Antibody Fv substitutions against ribosomal protein bL17

The target is large ribosomal subunit protein bL17 from Ureaplasma parvum serovar 3.

Target sequence: MSYINKPGKTRAWRKMVSRQQVSDVISHGSIVTTKTKAKESQRHVDHLITLAKKNTLASRRAAAAILLGTNQHSADDLLRKLFNELGPKYANRAGGYTRVIKLGNRPGDNTEEAVLQLV

Starting Fv sequence: VH: QVQLVQSGAEVKKPGASVKVSCKGSGYDFKYYFIHWVRQAPGQRLEWIGEILGYGRYEKYNQKFKGRVTLTVDISASTAYMELSSLRSEDTAVYYCARPQFGRAFGIWGQGTLVTVSS VL: DVVMTQSPLSLPVTPGEPASISCRSSQSSVDSNGGSNLNWYLQKPGQSPQLLIYGVSVRASGVPDRFSGSGSGTDFTLKISRVEAEDVGVYYCMQDTFDPPTFGQGTKVEIK

Every structure and binding effect described here is computed rather than measured.

Trial 1 is H:F101Y (H: and L: mark the sequentially numbered heavy and light chains; target residues have no prefix). After this substitution, the binder is predicted to bind tighter. The CDR-H3 phenylalanine lies against L86 and L118, whereas the tyrosine settles against E85. Its hydroxyl may suit this partly polar helix surface, although L:Y54 loses a hydrogen bond to E85. This variant becomes the running best.

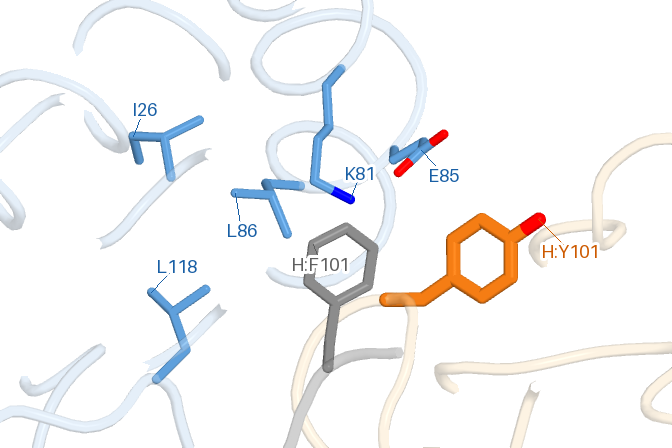
H:F101Y near E85, L86 and L118, with the old side chain gray, the new one orange and target residues blue. The close-ups each come from a single predicted structure, whose polar contacts are dashed; the text goes by what most predictions agree on, which may be fewer bonds.

Trial 2 evaluates H:Y32T/H:R56W/L:N33L, and the prediction is strongly unfavorable. Beforehand, H:Y32 hydrogen-bonds to H28, L:N33 rests on R93 and G95, and H:R56 forms a salt bridge with E113 while bonding to the backbone of L103, G104 and N105. The variant cannot be placed reliably on the target. Losing the arginine's network plausibly matters, but the blame cannot be divided.

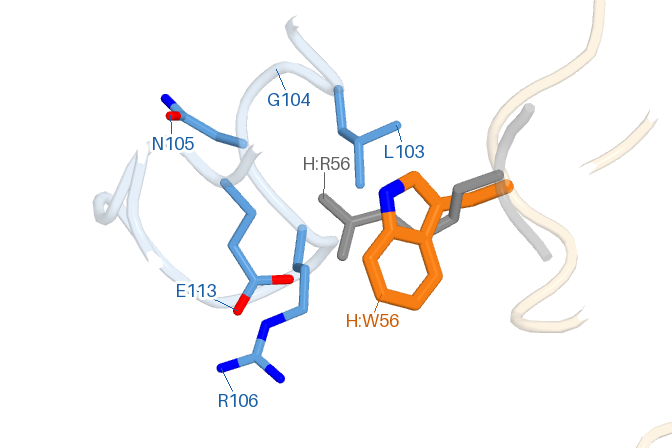
H:R56W with target residues L103, G104, N105, R106 and E113.

In trial 3, the H:Q100H/L:N33Y/L:N37D variant is predicted to outperform the running best. H:H100 in CDR-H3 hydrogen-bonds to E85, where glutamine has no lasting partner. In CDR-L1, L:Y33 keeps the backbone bond to A94 and extends the packing to G96, while L:D37 turns a hydrogen bond with K89 into a salt bridge. Any of these could contribute, and all three are carried forward.

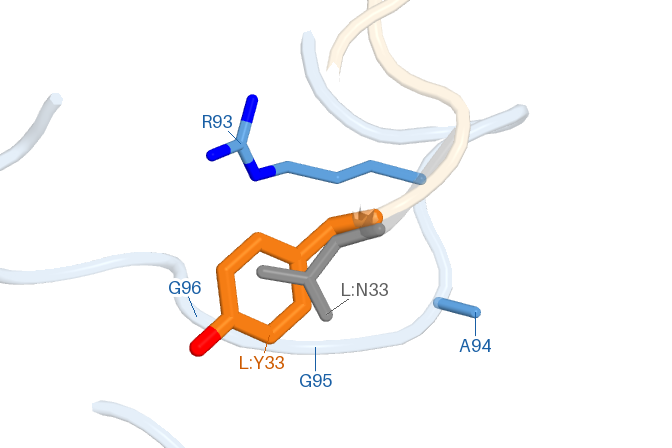
L:N33Y with target residues R93, A94, G95 and G96.

Trial 4, H:L52H, shows essentially no change in predicted affinity. The CDR-H2 leucine touches both L103 and V115, and histidine reaches only V115. New contacts elsewhere, including H:F33 against Q117, may compensate. Leucine stays.

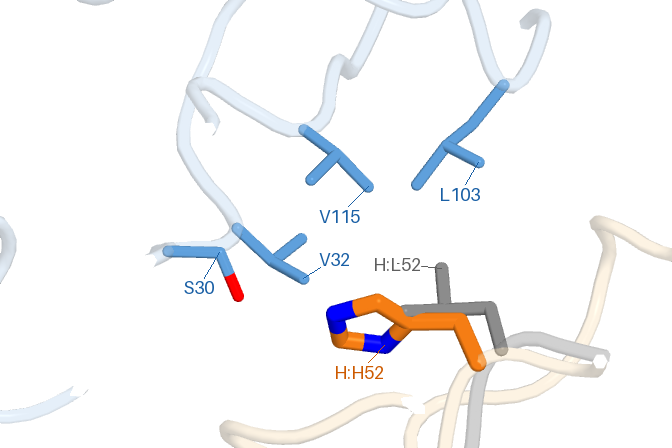
H:L52H with target residues V32, L103 and V115.

After H:G26S/H:Y31F/H:R56D in trial 5, the binder is predicted to bind far more loosely. In the running best, CDR-H1 grazes Q72 through H:G26 and lies against I31 and V32 through H:Y31. No dependable bound arrangement emerges for the variant. Aspartate would put a negative charge where arginine pairs with E113, so repulsion is a reasonable suspect, though this trial does not isolate it.

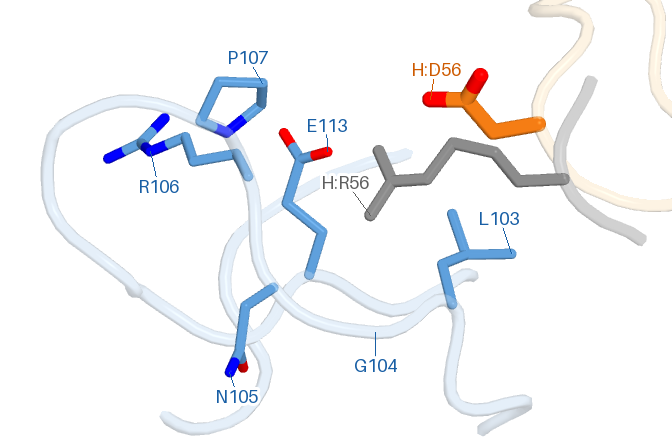
H:R56D with target residues L103 through P107 and E113.

Trial 6 evaluates L:G35P, and the computed call is probably unfavorable. The CDR-L1 glycine brushes N92 and R93, while proline makes no steady contact, and nearby L:Y33 loses its backbone bond to A94. Proline's restricted backbone may reshape the loop. It is not kept.

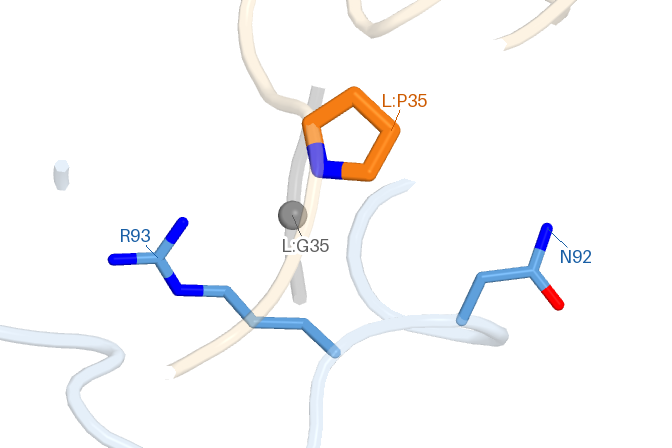
L:G35P with target residues N92 and R93.

In trial 7, the L:G35Q variant's modelled binding parallels the running best. Glutamine reaches further than glycine, leaning on Y90 and R93 and hydrogen-bonding to R93. However, the bonds from L:Y33 to A94 and from H:R56 to N105 disappear, so gains and losses may cancel. Glycine stays.

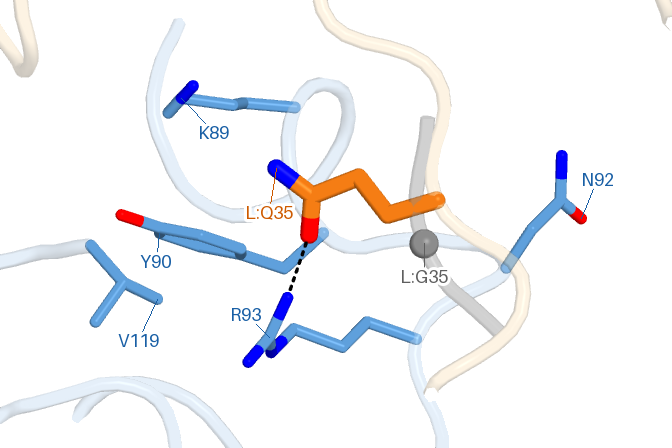
L:G35Q with target residues Y90, N92 and R93.

Compared with the running best, trial 8's H:Y57L shows about the same predicted affinity. The CDR-H2 tyrosine rests on I101, and leucine covers both I101 and L103 as H:R56 gives up its packing on L103. This hydrophobic strand surface seems to accept either an aromatic or an aliphatic partner. Tyrosine is retained.

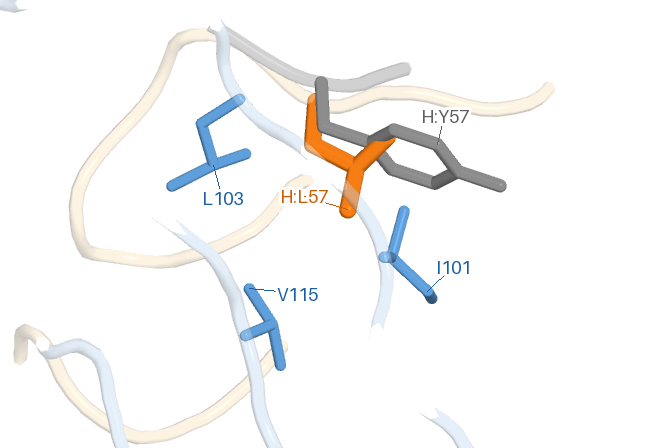
H:Y57L with target residues I101, L103 and V115.

After H:G102I in trial 9, the binder is predicted to bind more loosely. The CDR-H3 glycine only skims L118 and V119, whereas isoleucine presses against K89 and L118. Meanwhile H:H100 loses its hydrogen bond to E85, and H:Y101 loses one to the I26 backbone. The branched side chain may buy its packing by displacing its neighbors, and it is dropped.

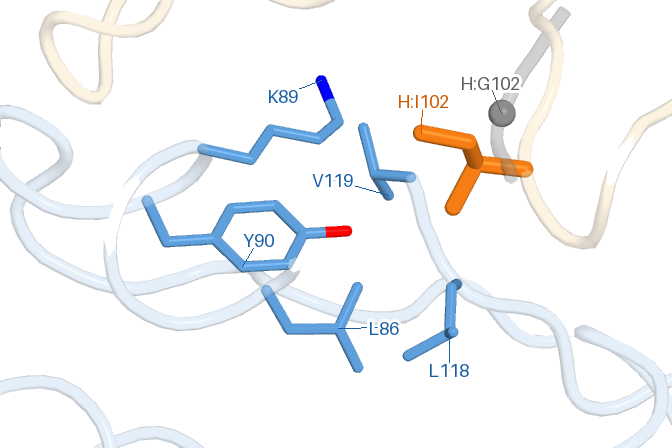
H:G102I with target residues K89, L118 and V119.

Trial 10 evaluates H:R56I, and the prediction is unfavorable. Isoleucine preserves this CDR-H2 position's contact with L103, but loses the E113 salt bridge, the packing against R106 and the hydrogen bonds to the target backbone. Hydrophobic contact alone apparently cannot replace arginine's charge and hydrogen-bond donors, so arginine stays.

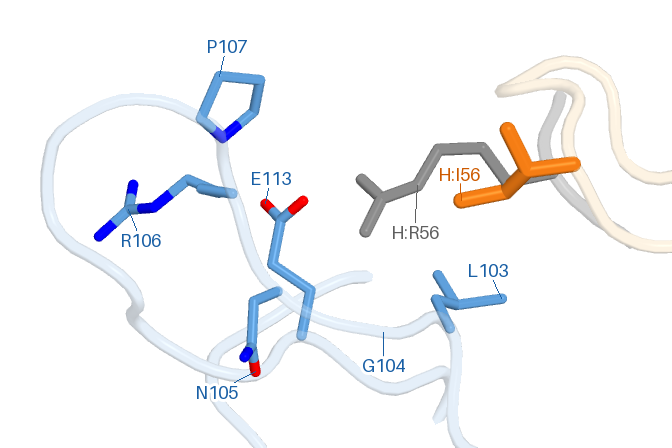
H:R56I with target residues L103 through P107 and E113.

In trial 11, the H:H100Q variant is expected to underperform the running best. Restoring glutamine removes the E85 hydrogen bond without a steady replacement, and H:L52 also comes away from L103 and V115. This single reversion suggests that histidine supplies at least part of the gain in trial 3, and histidine remains.

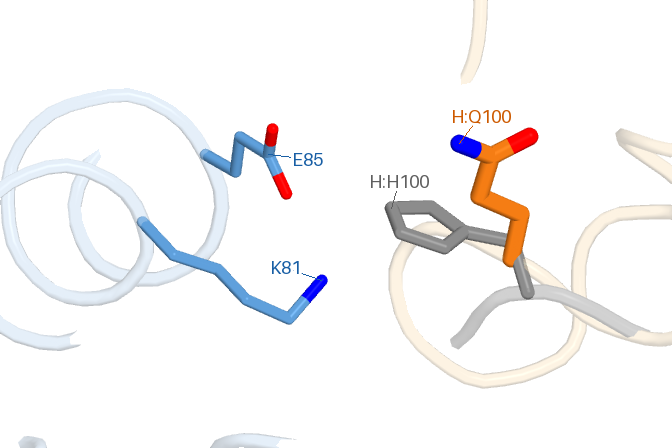
H:H100Q with target residues K81 and E85.

Trial 12, L:V58K, shows a large loss of predicted affinity. The CDR-L2 valine fits against E85, P88 and K89 on a target helix, and lysine keeps only P88. A long, positive side chain probably fits poorly where a compact one sits, particularly beside the positive K89. Valine is kept.

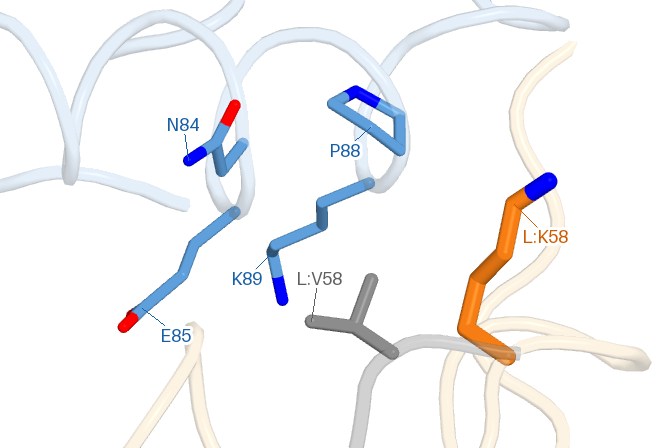
L:V58K with target residues E85, P88 and K89.

After H:Y101S/L:Y33L/L:Y54E in trial 13, the binder is expected to bind much more loosely. H:S101 hydrogen-bonds to E85 but lacks the tyrosine's bond to I26 and its packing across G29, E85, L86 and L118. L:L33 keeps A94 and G95 but loses R93 and G96. In the framework, L:E54 gains a salt bridge with K89, yet trades a hydrogen bond to E85 for a like-charge approach. Lost aromatic surface and repulsion may both contribute, and none of the three is kept.

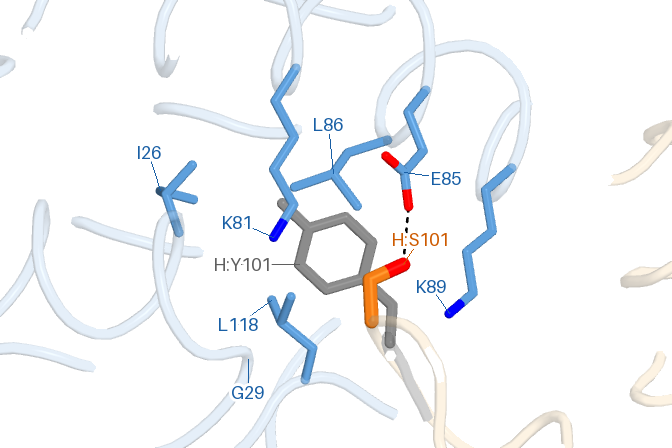
H:Y101S with target residues I26, G29, E85, L86 and L118.

Trial 14 evaluates L:Y33D, and the computed call is unfavorable. Aspartate holds on to R93 and A94 and even adds a salt bridge with R93, but it no longer covers G95 and G96. Glycines leave the backbone accessible to a flat ring, and that packing seems worth more here than the added charge pair. Tyrosine stays.

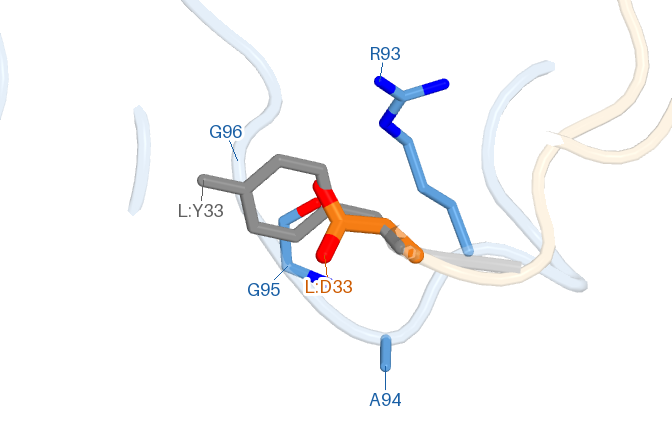
L:Y33D with target residues R93, A94, G95 and G96.

In trial 15, the H:Y31H/H:L52H/H:G106A variant's predicted binding roughly matches the running best. H:H31 keeps the backbone bond to S30 but shifts its packing from I31 and V32 to H28. H:H52 again loses L103, and neither glycine nor alanine at H:106 in CDR-H3 steadily contacts the target. A neutral total can hide opposing effects. The set is not carried forward.

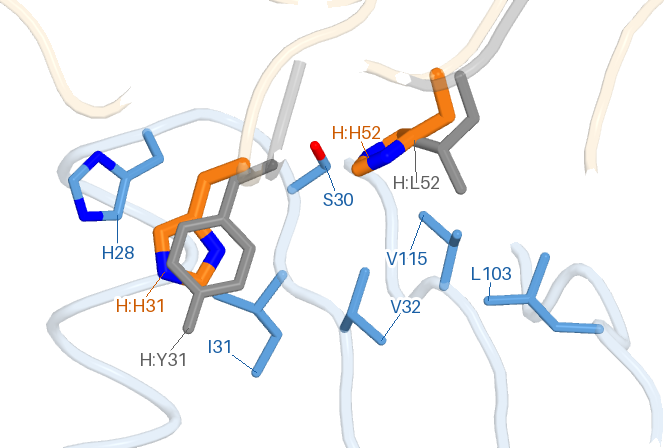
H:Y31H/H:L52H with target residues H28, S30, I31, V32, L103 and V115.

Trial 16, H:Y31H alone, shows a slight gain in predicted affinity. This time histidine preserves the tyrosine's contacts with S30, I31 and V32 and adds a hydrogen bond to the V32 backbone. That extra bond to the strand may explain the small advantage, and the substitution is kept.

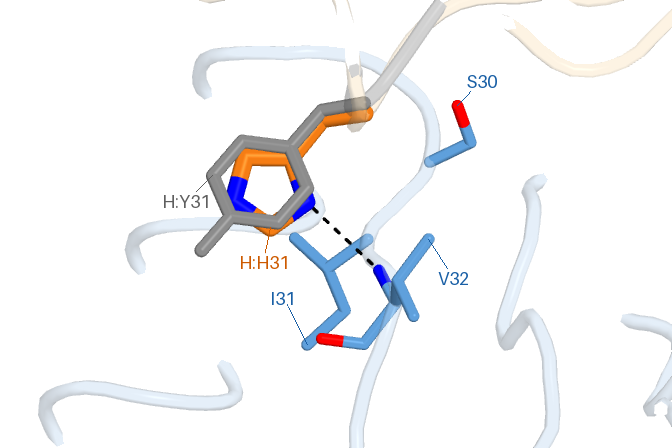
H:Y31H with target residues S30, I31 and V32.

The best design overall carries H:Y31H/H:Q100H/H:F101Y/L:N33Y/L:N37D. It is predicted to bind far better than the start, with a confidently modelled interface.

Final Fv sequence: VH: QVQLVQSGAEVKKPGASVKVSCKGSGYDFKHYFIHWVRQAPGQRLEWIGEILGYGRYEKYNQKFKGRVTLTVDISASTAYMELSSLRSEDTAVYYCARPHYGRAFGIWGQGTLVTVSS VL: DVVMTQSPLSLPVTPGEPASISCRSSQSSVDSYGGSDLNWYLQKPGQSPQLLIYGVSVRASGVPDRFSGSGSGTDFTLKISRVEAEDVGVYYCMQDTFDPPTFGQGTKVEIK

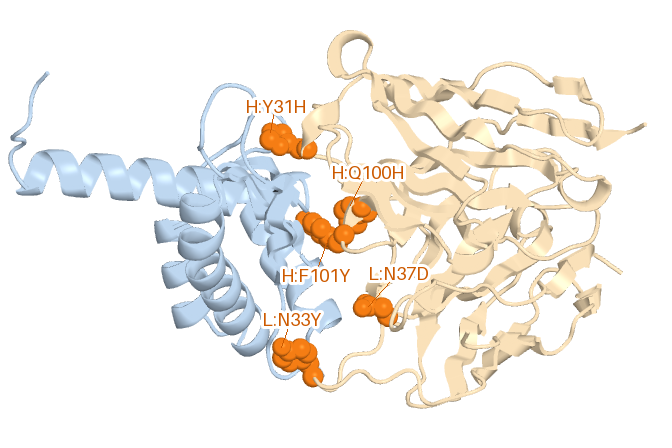
The whole final complex, with the target pale blue, the binder pale orange and side chains that differ from the start as orange spheres.

Along the target's strands, the predictions favor arginine at H:56 to pair with E113 and the nearby backbone, and slightly prefer histidine to tyrosine at H:31. There is more latitude at H:52, which accepts leucine or histidine, and at H:57, which accepts tyrosine or leucine. Around the helix bearing E85 and K89, the predictions favor histidine at H:100, tyrosine at H:101 and a compact valine at L:58. L:D37 and L:Y54 complement that helix too, though neither is tested alone. The loop from R93 to G96 appears best served by tyrosine at L:33, with L:D31 supplying a salt bridge to R93.

The predictions argue against removing the H:56 arginine, putting lysine at L:58, crowding H:102 with isoleucine and, less certainly, stiffening L:35 with proline. An added contact appears to help only when it does not cost more valuable ones nearby.